# Antibody variants against a plasmid stabilization protein

An arginine projects from a helix of the target, a plasmid stabilization protein from Alphaproteobacteria, in a site that mixes positive charges with small hydrophobic patches.

Target sequence: MPHALIVSRPAADDIASAARWLRQPGSGQTASQRLKLIRRAITDLQFSPLMWPIGDHPGVRERPVRGYRILYTFAPSNTGSWGTVTVLRVFGPGQDRSDL

Starting antibody Fv: VH: EVQLVQSGAEVKKPGASVKVSCKASGYFALSAIIHWVRQAPGQGLEWIGGIYPKDGKAFYRRKFQGRVTMTADTSTSTVYMELSSLRSEDTAVYYCAREGLLYEGFEYWGQGTLVTVSS VL: DVQVTQSPSSLSASVGDRVTITCRSSESITNPDDINDLSWYLHKPGKAPQLLIYETSKRASGVPDRFSGSGSGTDFTLTISSLQPEDFATYYCQQFDGDLVTFGQGTKVEIK

Predicted starting complex, target first:
Amino acid sequence: MPHALIVSRPAADDIASAARWLRQPGSGQTASQRLKLIRRAITDLQFSPLMWPIGDHPGVRERPVRGYRILYTFAPSNTGSWGTVTVLRVFGPGQDRSDL
Amino acid sequence: EVQLVQSGAEVKKPGASVKVSCKASGYFALSAIIHWVRQAPGQGLEWIGGIYPKDGKAFYRRKFQGRVTMTADTSTSTVYMELSSLRSEDTAVYYCAREGLLYEGFEYWGQGTLVTVSS
Amino acid sequence: DVQVTQSPSSLSASVGDRVTITCRSSESITNPDDINDLSWYLHKPGKAPQLLIYETSKRASGVPDRFSGSGSGTDFTLTISSLQPEDFATYYCQQFDGDLVTFGQGTKVEIK
């Protein structure tokens, strides 16, 4: 079974902003596919949360995808079999990532 | 869970306008695009357009451009669709719907609003 | 704009039958990373539509496993492995194309 997935309010807002940016008229099919890939990269963390390295913040892992960076944490369960992925932010190209 | 509650039925004459509201509540209710879809009697589902509520940007099917306006009021968690220059073929049930957070399917739907355009 | 055509427009079936509905897009929606953004909905009179399948083959929450989706490129199918009394409804496919959304014309599944 996949790990639990929690999307924080800032991350949900980041995802919505990405959708608004990538779906603008004139963005074309490539931008729409990038949005799909970002969303898939988020859900894929439920299966392989330890695959991506810790970044600039203690305990916070970063997955790059198509110019975006997904910042998340993983907390294992008491049994060690199932855990929780919490998506903290989804930063776009050139965004300031110094503050969480 | 996200819930979408629409305004009540409307009866209009040809040439008038109608404004349908859709109040969104629940977890992250305004953090995804809200769409409008209609179904005329005996017809299938027809997409009208959508709006990103946080900044009010809307996009419309070409058929409706010039006659439809979608707006959002984040303070009341409500989006609106206004359709002008009504014709009898605009008689339909109008639905608001919201995308899933992590996919493009319309996961949540309003109950529908019947708009009747008659002479 | 992308056109989406369903087949058949209607069908009659009995409880327990296997039902297959086809959706054809005028343009391919398959991408290099194999993400297909076609959805299926169930719609009954007097009720709001209900999402059944998203991304071609993923079931929405609470949707029974008798519903399955498949396809790629321009050709997509919804299959109901064993039709139940509550499955008599109209079914719609839906495609995203950038910021545009297109529904198929619908397939009415009626009791035989």
């Amino acid at each position: 079974m996949p790990h639990a997935l929690i999307v924080s309010r800032p991350a949900a807002d980041d995802i919505a902003s990405a959708a608004r940016w990538l779906r603008q008229p004139g963005s074309g099919q490539t931008a729409s596919q990038r949005l799909k890939l970002i969303r898939r990269a988020i859900t894929d963390l439920q299966f392989s949360p330890l695959m991506w390295p810790i970044g600039d913040h203690p305990g916070v892992r970063e997955r790059p995808v198509r110019g975006y960076r997904i910042l998340y944490t993983f907390a294992p369960s008491n049994t060690g079999s199932w855990g929780t992925v919490t998506v903290l932010r989804v930063f776009g190209p050139g965004q300031d990532r110094s503050d969480l | 869970e996200v819930q979408l509650v629409q305004s009540g039925a409307e009866v209009k004459k040809p040439g008038a306008s109608v404004k349908v509201s859709c109040k969104a509540s629940g977890y992250f209710a305004l953090s995804a695009i809200i769409h409008w879809v209609r179904q005329a009697p005996g017809q299938g589902l027809e997409w009208i357009g959508g709006i990103y509520p946080k900044d009010g940007k809307a996009f419309y099917r070409r058929k409706f451009q010039g006659r439809v306006t979608m707006t959002a009021d984040t303070s009341t968690s409500t989006v609106y669709m206004e359709l002008s220059s009504l014709r009898s073929e605009d008689t339909a049930v109008y639905y608001c719907a919201r995308e899933g957070l992590l996919y493009e399917g319309f996961e949540y739907w309003g109950q529908g609003t019947l708009v009747t355009v008659s002479s | 704009d992308v056109q989406v055509t369903q087949s058949p427009s209607s069908l009659s079936a009995s409880v327990g039958d296997r039902v297959t509905i086809t959706c054809r897009s005028s343009e391919s929606i398959t991408n290099p990373d194999d993400i297909n953004d076609l959805s299926w909905y169930l719609h009954k009179p007097g009720k709001a539509p209900q999402l059944l399948i998203y991304e071609t083959s993923k079931r929405a929450s609470g949707v029974p496993d008798r519903f399955s989706g498949s396809g790629s490129g321009t050709d997509f199918t919804l299959t109901i492995s064993s039709l139940q009394p509550e499955d008599f409804a109209t079914y719609y496919c839906q495609q995203f194309d950038g910021d545009l959304v297109t529904f198929g014309q619908g397939t009415k599944v009626e009791i035989k």

Binder residues are marked HC (heavy chain) or LC (light chain), and unmarked residues, including that arginine, Arg39, belong to the target. Numbering is sequential along each chain. All structures and outcomes are computed, with no experimental confirmation.

## Round 1: HC Lys57→Tyr and LC Asp97→Ser

Problem. HC Lys57 lies against Arg20, and LC Asp97 hydrogen-bonds to Gln29. Could these replacements give the binder a tighter hold?

Solution. Yes, a tighter hold is predicted, and both carry forward. HC Tyr57 still rests on Arg20, while LC Ser97 has no lasting contact. Removing a positive charge beside arginine may help, but neither replacement is tested alone.

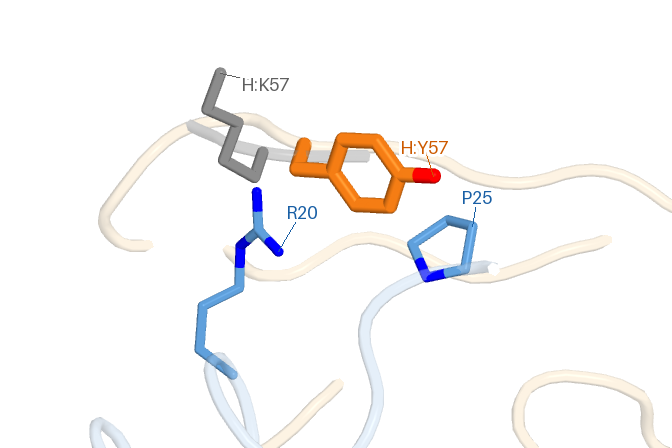
HC Lys57→Tyr, with the old side chain gray, the new one orange, and target Arg20 and Pro25 blue. The close-ups each come from a single predicted structure, whose polar contacts are dashed; the text goes by what most predictions agree on, which may be fewer bonds.

## Round 2: HC Leu101→Tyr and LC Asp37→Asn

Problem. HC Leu101 touches Val7 and Ala12 and makes a backbone hydrogen bond with Arg39. LC Asp37 forms a salt bridge with Lys36. Are the replacements likely to harm binding?

Solution. No, they are predicted to be neutral, and neither is kept. HC Tyr101 retains Ala12 and the Arg39 bond, while LC Asn37 loses the salt bridge, which may be dispensable.

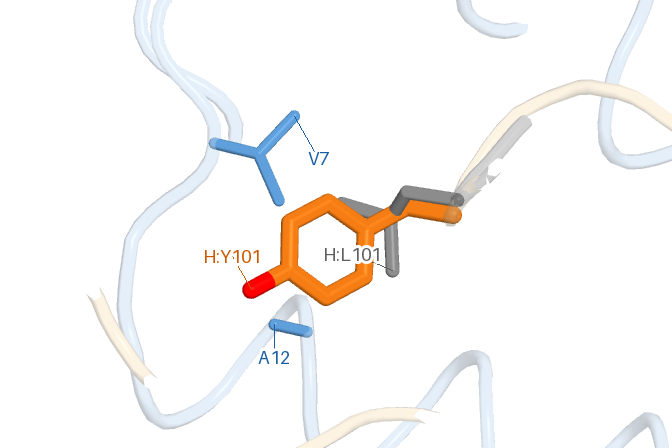
HC Leu101→Tyr beside target Val7 and Ala12.

## Round 3: HC Asp55→Asn and LC Asp37→Glu

Problem. HC Asp55 pairs with Arg20, and LC Asp37 with Lys36. Is this variant an improvement over the best design so far?

Solution. No, it is a predicted step backward. LC Glu37 preserves its salt bridge, but neutral HC Asn55 only grazes Arg20, and HC Glu104 loses its bridges to Lys36 and Arg39. Reduced charge pairing is a plausible cause.

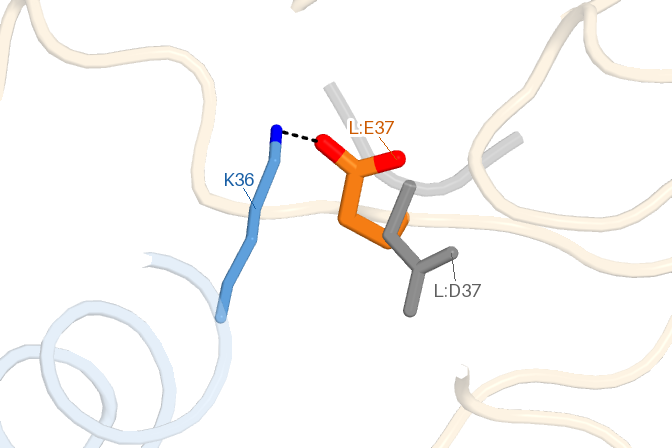
LC Asp37→Glu beside target Lys36.

## Round 4: HC Phe28→Gly and HC Tyr57→Lys

Problem. HC Phe28 covers Ser8, Arg9 and Ala12, and HC Tyr57 meets Arg20. Would these replacements raise or lower binding?

Solution. Neither: computed binding is about unchanged, and the best design so far stands. HC Gly28 loses contact and HC Lys57 puts like charge near Arg20, but HC Tyr27 now engages Arg9, perhaps compensating.

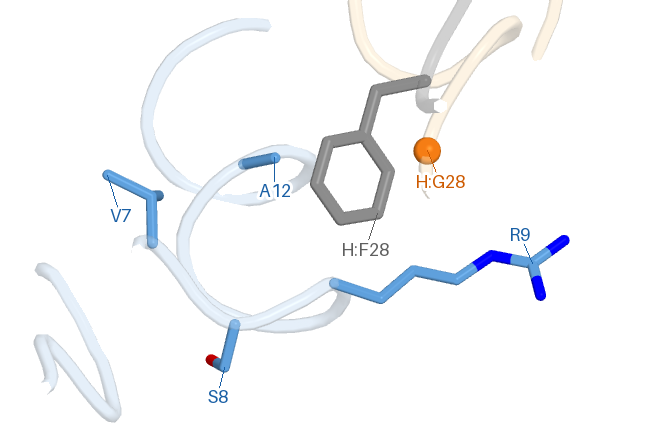
HC Phe28→Gly with target Val7, Ser8, Arg9 and Ala12.

## Round 5: HC Glu99→Ile and LC Ile35→Val

Problem. HC Glu99 forms a salt bridge with Arg23. LC Ile35 nestles against Lys36, Leu37 and Arg40, with a backbone hydrogen bond to Gln33. Should this variant bind worse than the best design so far?

Solution. Yes, it is predicted to bind worse. HC Ile99 cannot pair with Arg23, LC Val35 has no stable contact, and HC Leu101 loses its Arg39 bond. Lost charge and lost packing could both contribute.

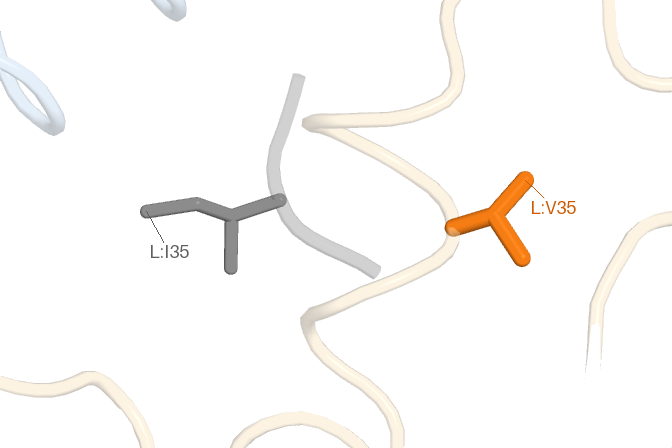
LC Ile35→Val, with the old binder overlaid on the new pose and no target residue near enough to draw.

## Round 6: HC Leu101→Gln and LC Ile35→Thr

Problem. HC Leu101 contacts Val7, Ala12 and Arg39, while LC Ile35 contacts Gln33, Lys36, Leu37 and Arg40. Could polar replacements tighten the hold?

Solution. No, the modelled hold is looser. HC Gln101 keeps only Ala12, and LC Thr35 only Lys36. The loss of hydrophobic packing and backbone hydrogen bonds probably matters, though each position's share is unknown.

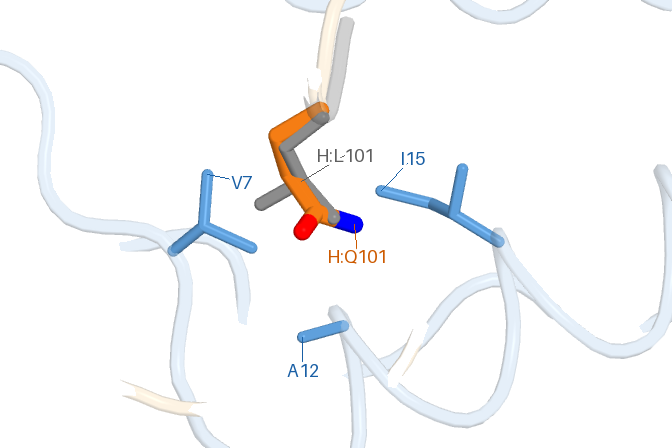
HC Leu101→Gln near target Val7, Ala12 and Ile15.

## Round 7: HC Tyr103→His

Problem. HC Tyr103 only brushes Arg39. Is histidine here likely to be harmful?

Solution. No, the prediction is neutral, and tyrosine stays. HC His103 also just brushes Arg39, suggesting that neither ring contributes much directly.

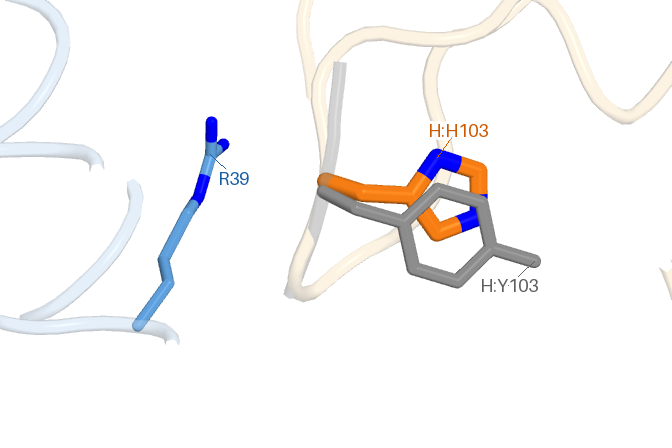
HC Tyr103→His beside target Arg39.

## Round 8: LC Ile29→Leu

Problem. LC Ile29 makes glancing contact with Gln29 and Gln33. Does leucine improve on the best design so far?

Solution. No, it is computed to be on par and is not kept. LC Leu29 settles against Gln29, but a hydrophobic contact with this polar side chain probably offers little.

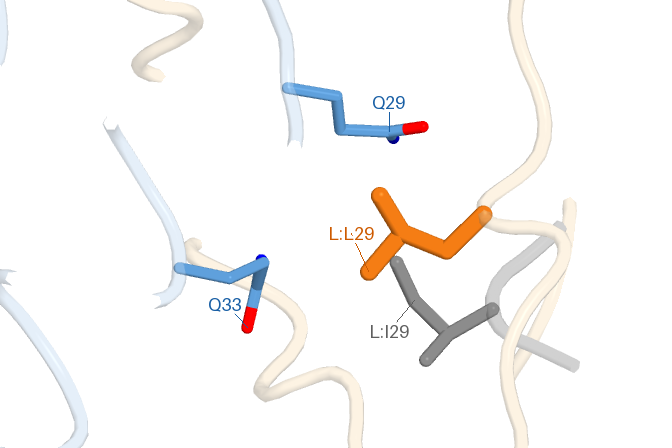
LC Ile29→Leu near target Gln29 and Gln33.

## Round 9: HC Ser31→Asp and LC Ile29→Ser

Problem. HC Ser31 lightly touches Ala12, Asp13 and Ala16, and LC Ile29 skims Gln29 and Gln33. Would these replacements raise or lower binding?

Solution. They are expected to raise it, and both carry forward. HC Asp31 forms a salt bridge with Arg9 and rests on Ala12, despite like-charged Asp13 nearby. LC Ser29 has no lasting contact, and LC Asp37 switches from Lys36 to Arg40. The new charge pairs may explain the gain, but neither replacement is isolated.

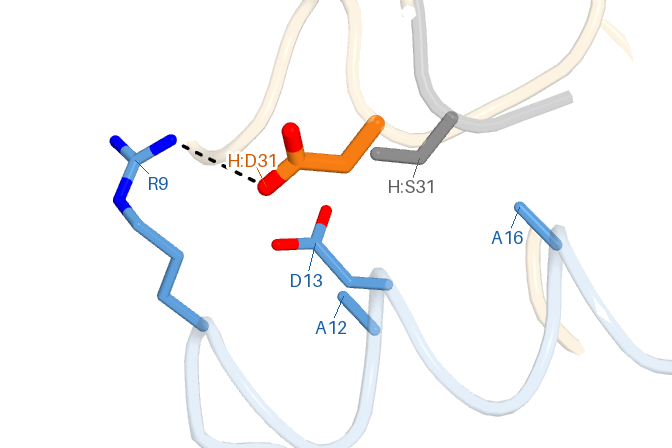
HC Ser31→Asp among target Arg9, Ala12, Asp13 and Ala16.

## Round 10: HC Asp55→Arg and HC Leu101→Thr

Problem. HC Asp55 pairs with Arg20. HC Leu101 now lies against Val7, Ala12 and Ile15 and bonds to Arg39. Should this variant bind worse?

Solution. Yes, predicted binding is far worse. HC Arg55 hydrogen-bonds to Ser17 and touches Arg20, but the salt bridge is gone. HC Thr101 scarcely reaches the hydrophobic patch and loses the Arg39 bond. Charge reversal and a shorter, branched side chain may both be costly.

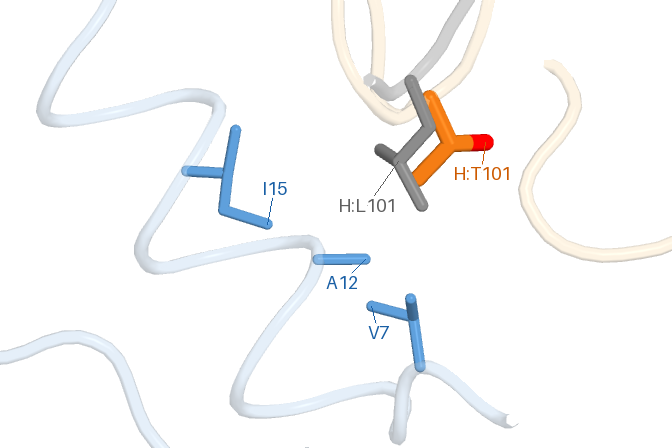
HC Leu101→Thr near target Val7, Ala12 and Ile15.

## Round 11: HC Gly100→Ser

Problem. HC Gly100 makes only faint contact with Arg39. Could serine give a tighter hold?

Solution. Yes, the predicted hold is tighter, and serine carries forward. HC Ser100 gains a backbone hydrogen bond with Arg39. Being less flexible than glycine, it may steady the loop in a suitable shape, outweighing losses such as the bridge from HC Glu104 to Arg23.

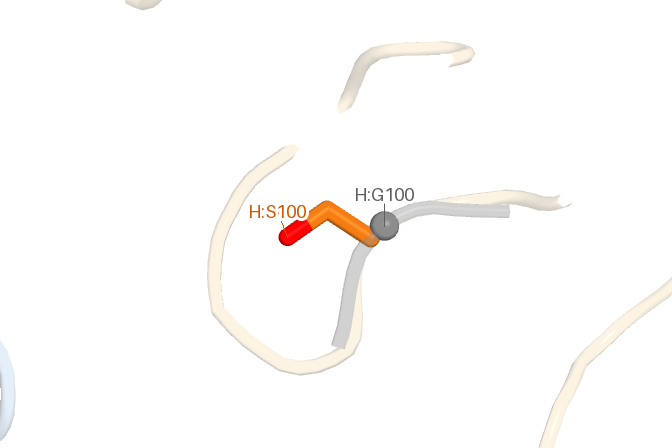
HC Gly100→Ser, with no target residue near enough to draw.

## Round 12: HC Leu101→Gln and HC Tyr103→Phe

Problem. HC Leu101 touches Ala12 and bonds to Arg39, which HC Tyr103 grazes. Are these replacements likely to harm binding?

Solution. No, they are modelled as neutral, and neither is kept. Both new residues preserve the old contacts. Unlike in round 6, HC Gln101 retains the backbone bond to Arg39, which may matter more here than a hydrophobic side chain.

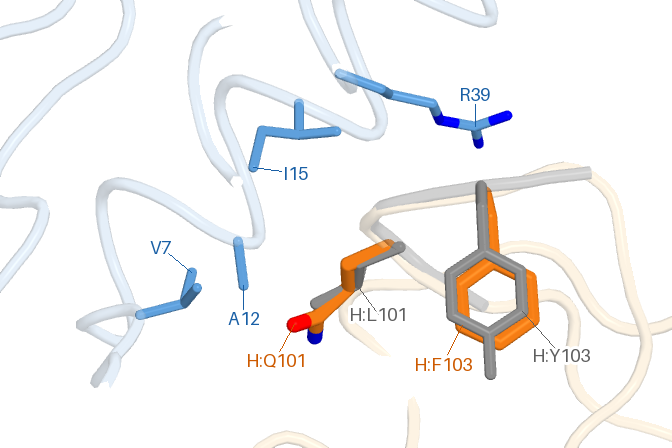
HC Leu101→Gln and HC Tyr103→Phe with target Val7, Ala12, Ile15 and Arg39.

## Round 13: HC Asp31→Ser and LC Asp99→Trp

Problem. HC Asp31 now sits against Ala12 and like-charged Asp13, and LC Asp99 against Arg23. Is this variant an improvement?

Solution. No, it is predicted to be on par, and the best design so far stands. HC Ser31 hydrogen-bonds to Asp13, and LC Trp99 spreads over Arg23, Gln24 and Pro25. These added contacts leave the unchanged result unexplained.

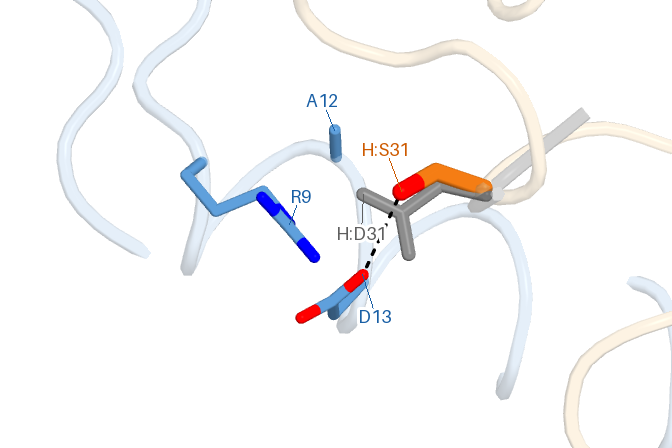
HC Asp31→Ser near target Arg9, Ala12 and Asp13.

## Round 14: HC Ser100→Gly and LC Ile35→Val

Problem. HC Ser100 bonds to Arg39. LC Ile35 makes backbone bonds with Gln33 and Lys36 and leans on Lys36, Leu37 and Arg40. Would these replacements raise or lower binding?

Solution. They are expected to lower it. HC Gly100 loses the Arg39 bond, while LC Val35 keeps its backbone bonds but packs only against Arg40. Undoing round 11 could suffice to explain the drop, so valine's cost is uncertain.

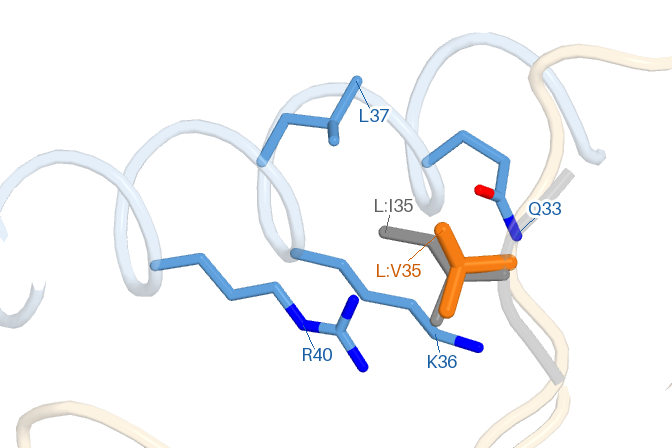
LC Ile35→Val among target Gln33, Lys36, Leu37 and Arg40.

## Round 15: HC Glu99→Trp

Problem. HC Glu99 forms salt bridges with Arg23 and Arg39. Should the tryptophan variant bind worse than the best design so far?

Solution. Yes, computed binding is far worse. HC Trp99 loses these bridges and hardly touches Arg39. This lone replacement suggests that the arginines need an acidic partner, in line with round 5, though tryptophan's bulk may also hurt.

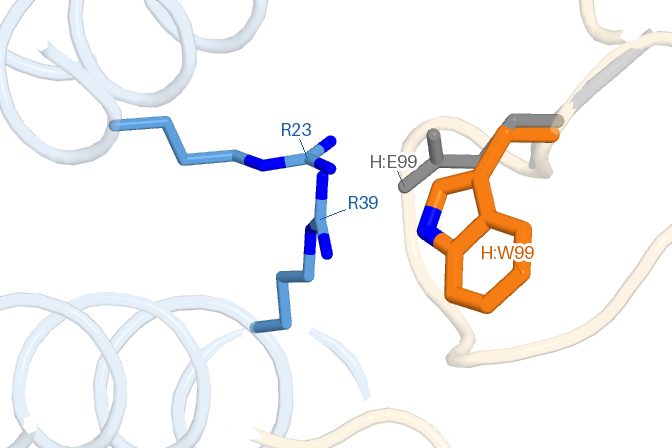
HC Glu99→Trp beside target Arg23 and Arg39.

## The resulting design

The best design overall comes from round 11 and is predicted to bind far better than the start, with a confidently modelled interface. It carries HC Ser31→Asp, HC Lys57→Tyr, HC Gly100→Ser, LC Ile29→Ser and LC Asp97→Ser.

Final sequence: VH: EVQLVQSGAEVKKPGASVKVSCKASGYFALDAIIHWVRQAPGQGLEWIGGIYPKDGYAFYRRKFQGRVTMTADTSTSTVYMELSSLRSEDTAVYYCARESLLYEGFEYWGQGTLVTVSS VL: DVQVTQSPSSLSASVGDRVTITCRSSESSTNPDDINDLSWYLHKPGKAPQLLIYETSKRASGVPDRFSGSGSGTDFTLTISSLQPEDFATYYCQQFSGDLVTFGQGTKVEIK

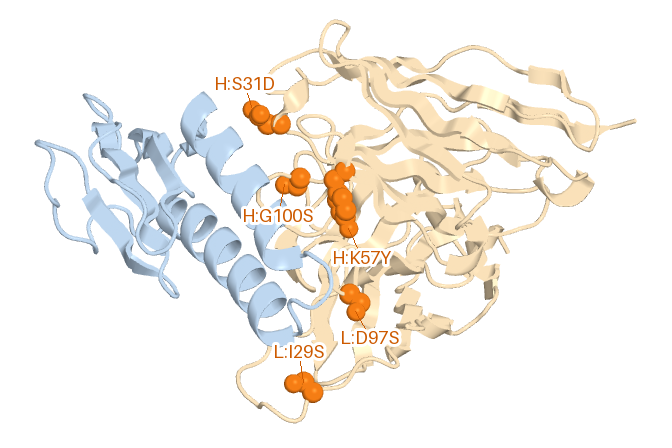
The final complex, with the target pale blue, the binder pale orange, and side chains that differ from the start as orange spheres.

## What this target wants

The predictions favor acidic side chains facing the target's arginines, most clearly HC Glu99 at Arg23 and Arg39. HC Asp55 at Arg20 also appears valuable, though it changes only in paired replacements.

They also favor a heavy-chain CDR3 loop that makes backbone hydrogen bonds with Arg39. Serine is preferred to glycine at HC 100. Leucine, tyrosine and glutamine all appear acceptable at HC 101 when its bond survives. On the light chain, LC Ile35 supplies hydrophobic packing against Lys36, Leu37 and Arg40, and every variant that shortens it ranks lower, always alongside another replacement. HC 103 accepts different aromatic rings, and extra contact at LC 29 or LC 99 brings no evident gain.

On these predictions, a designer should avoid removing the negative charge at HC 99 or HC 55, shrinking LC Ile35, or disturbing the loop's bonds to Arg39.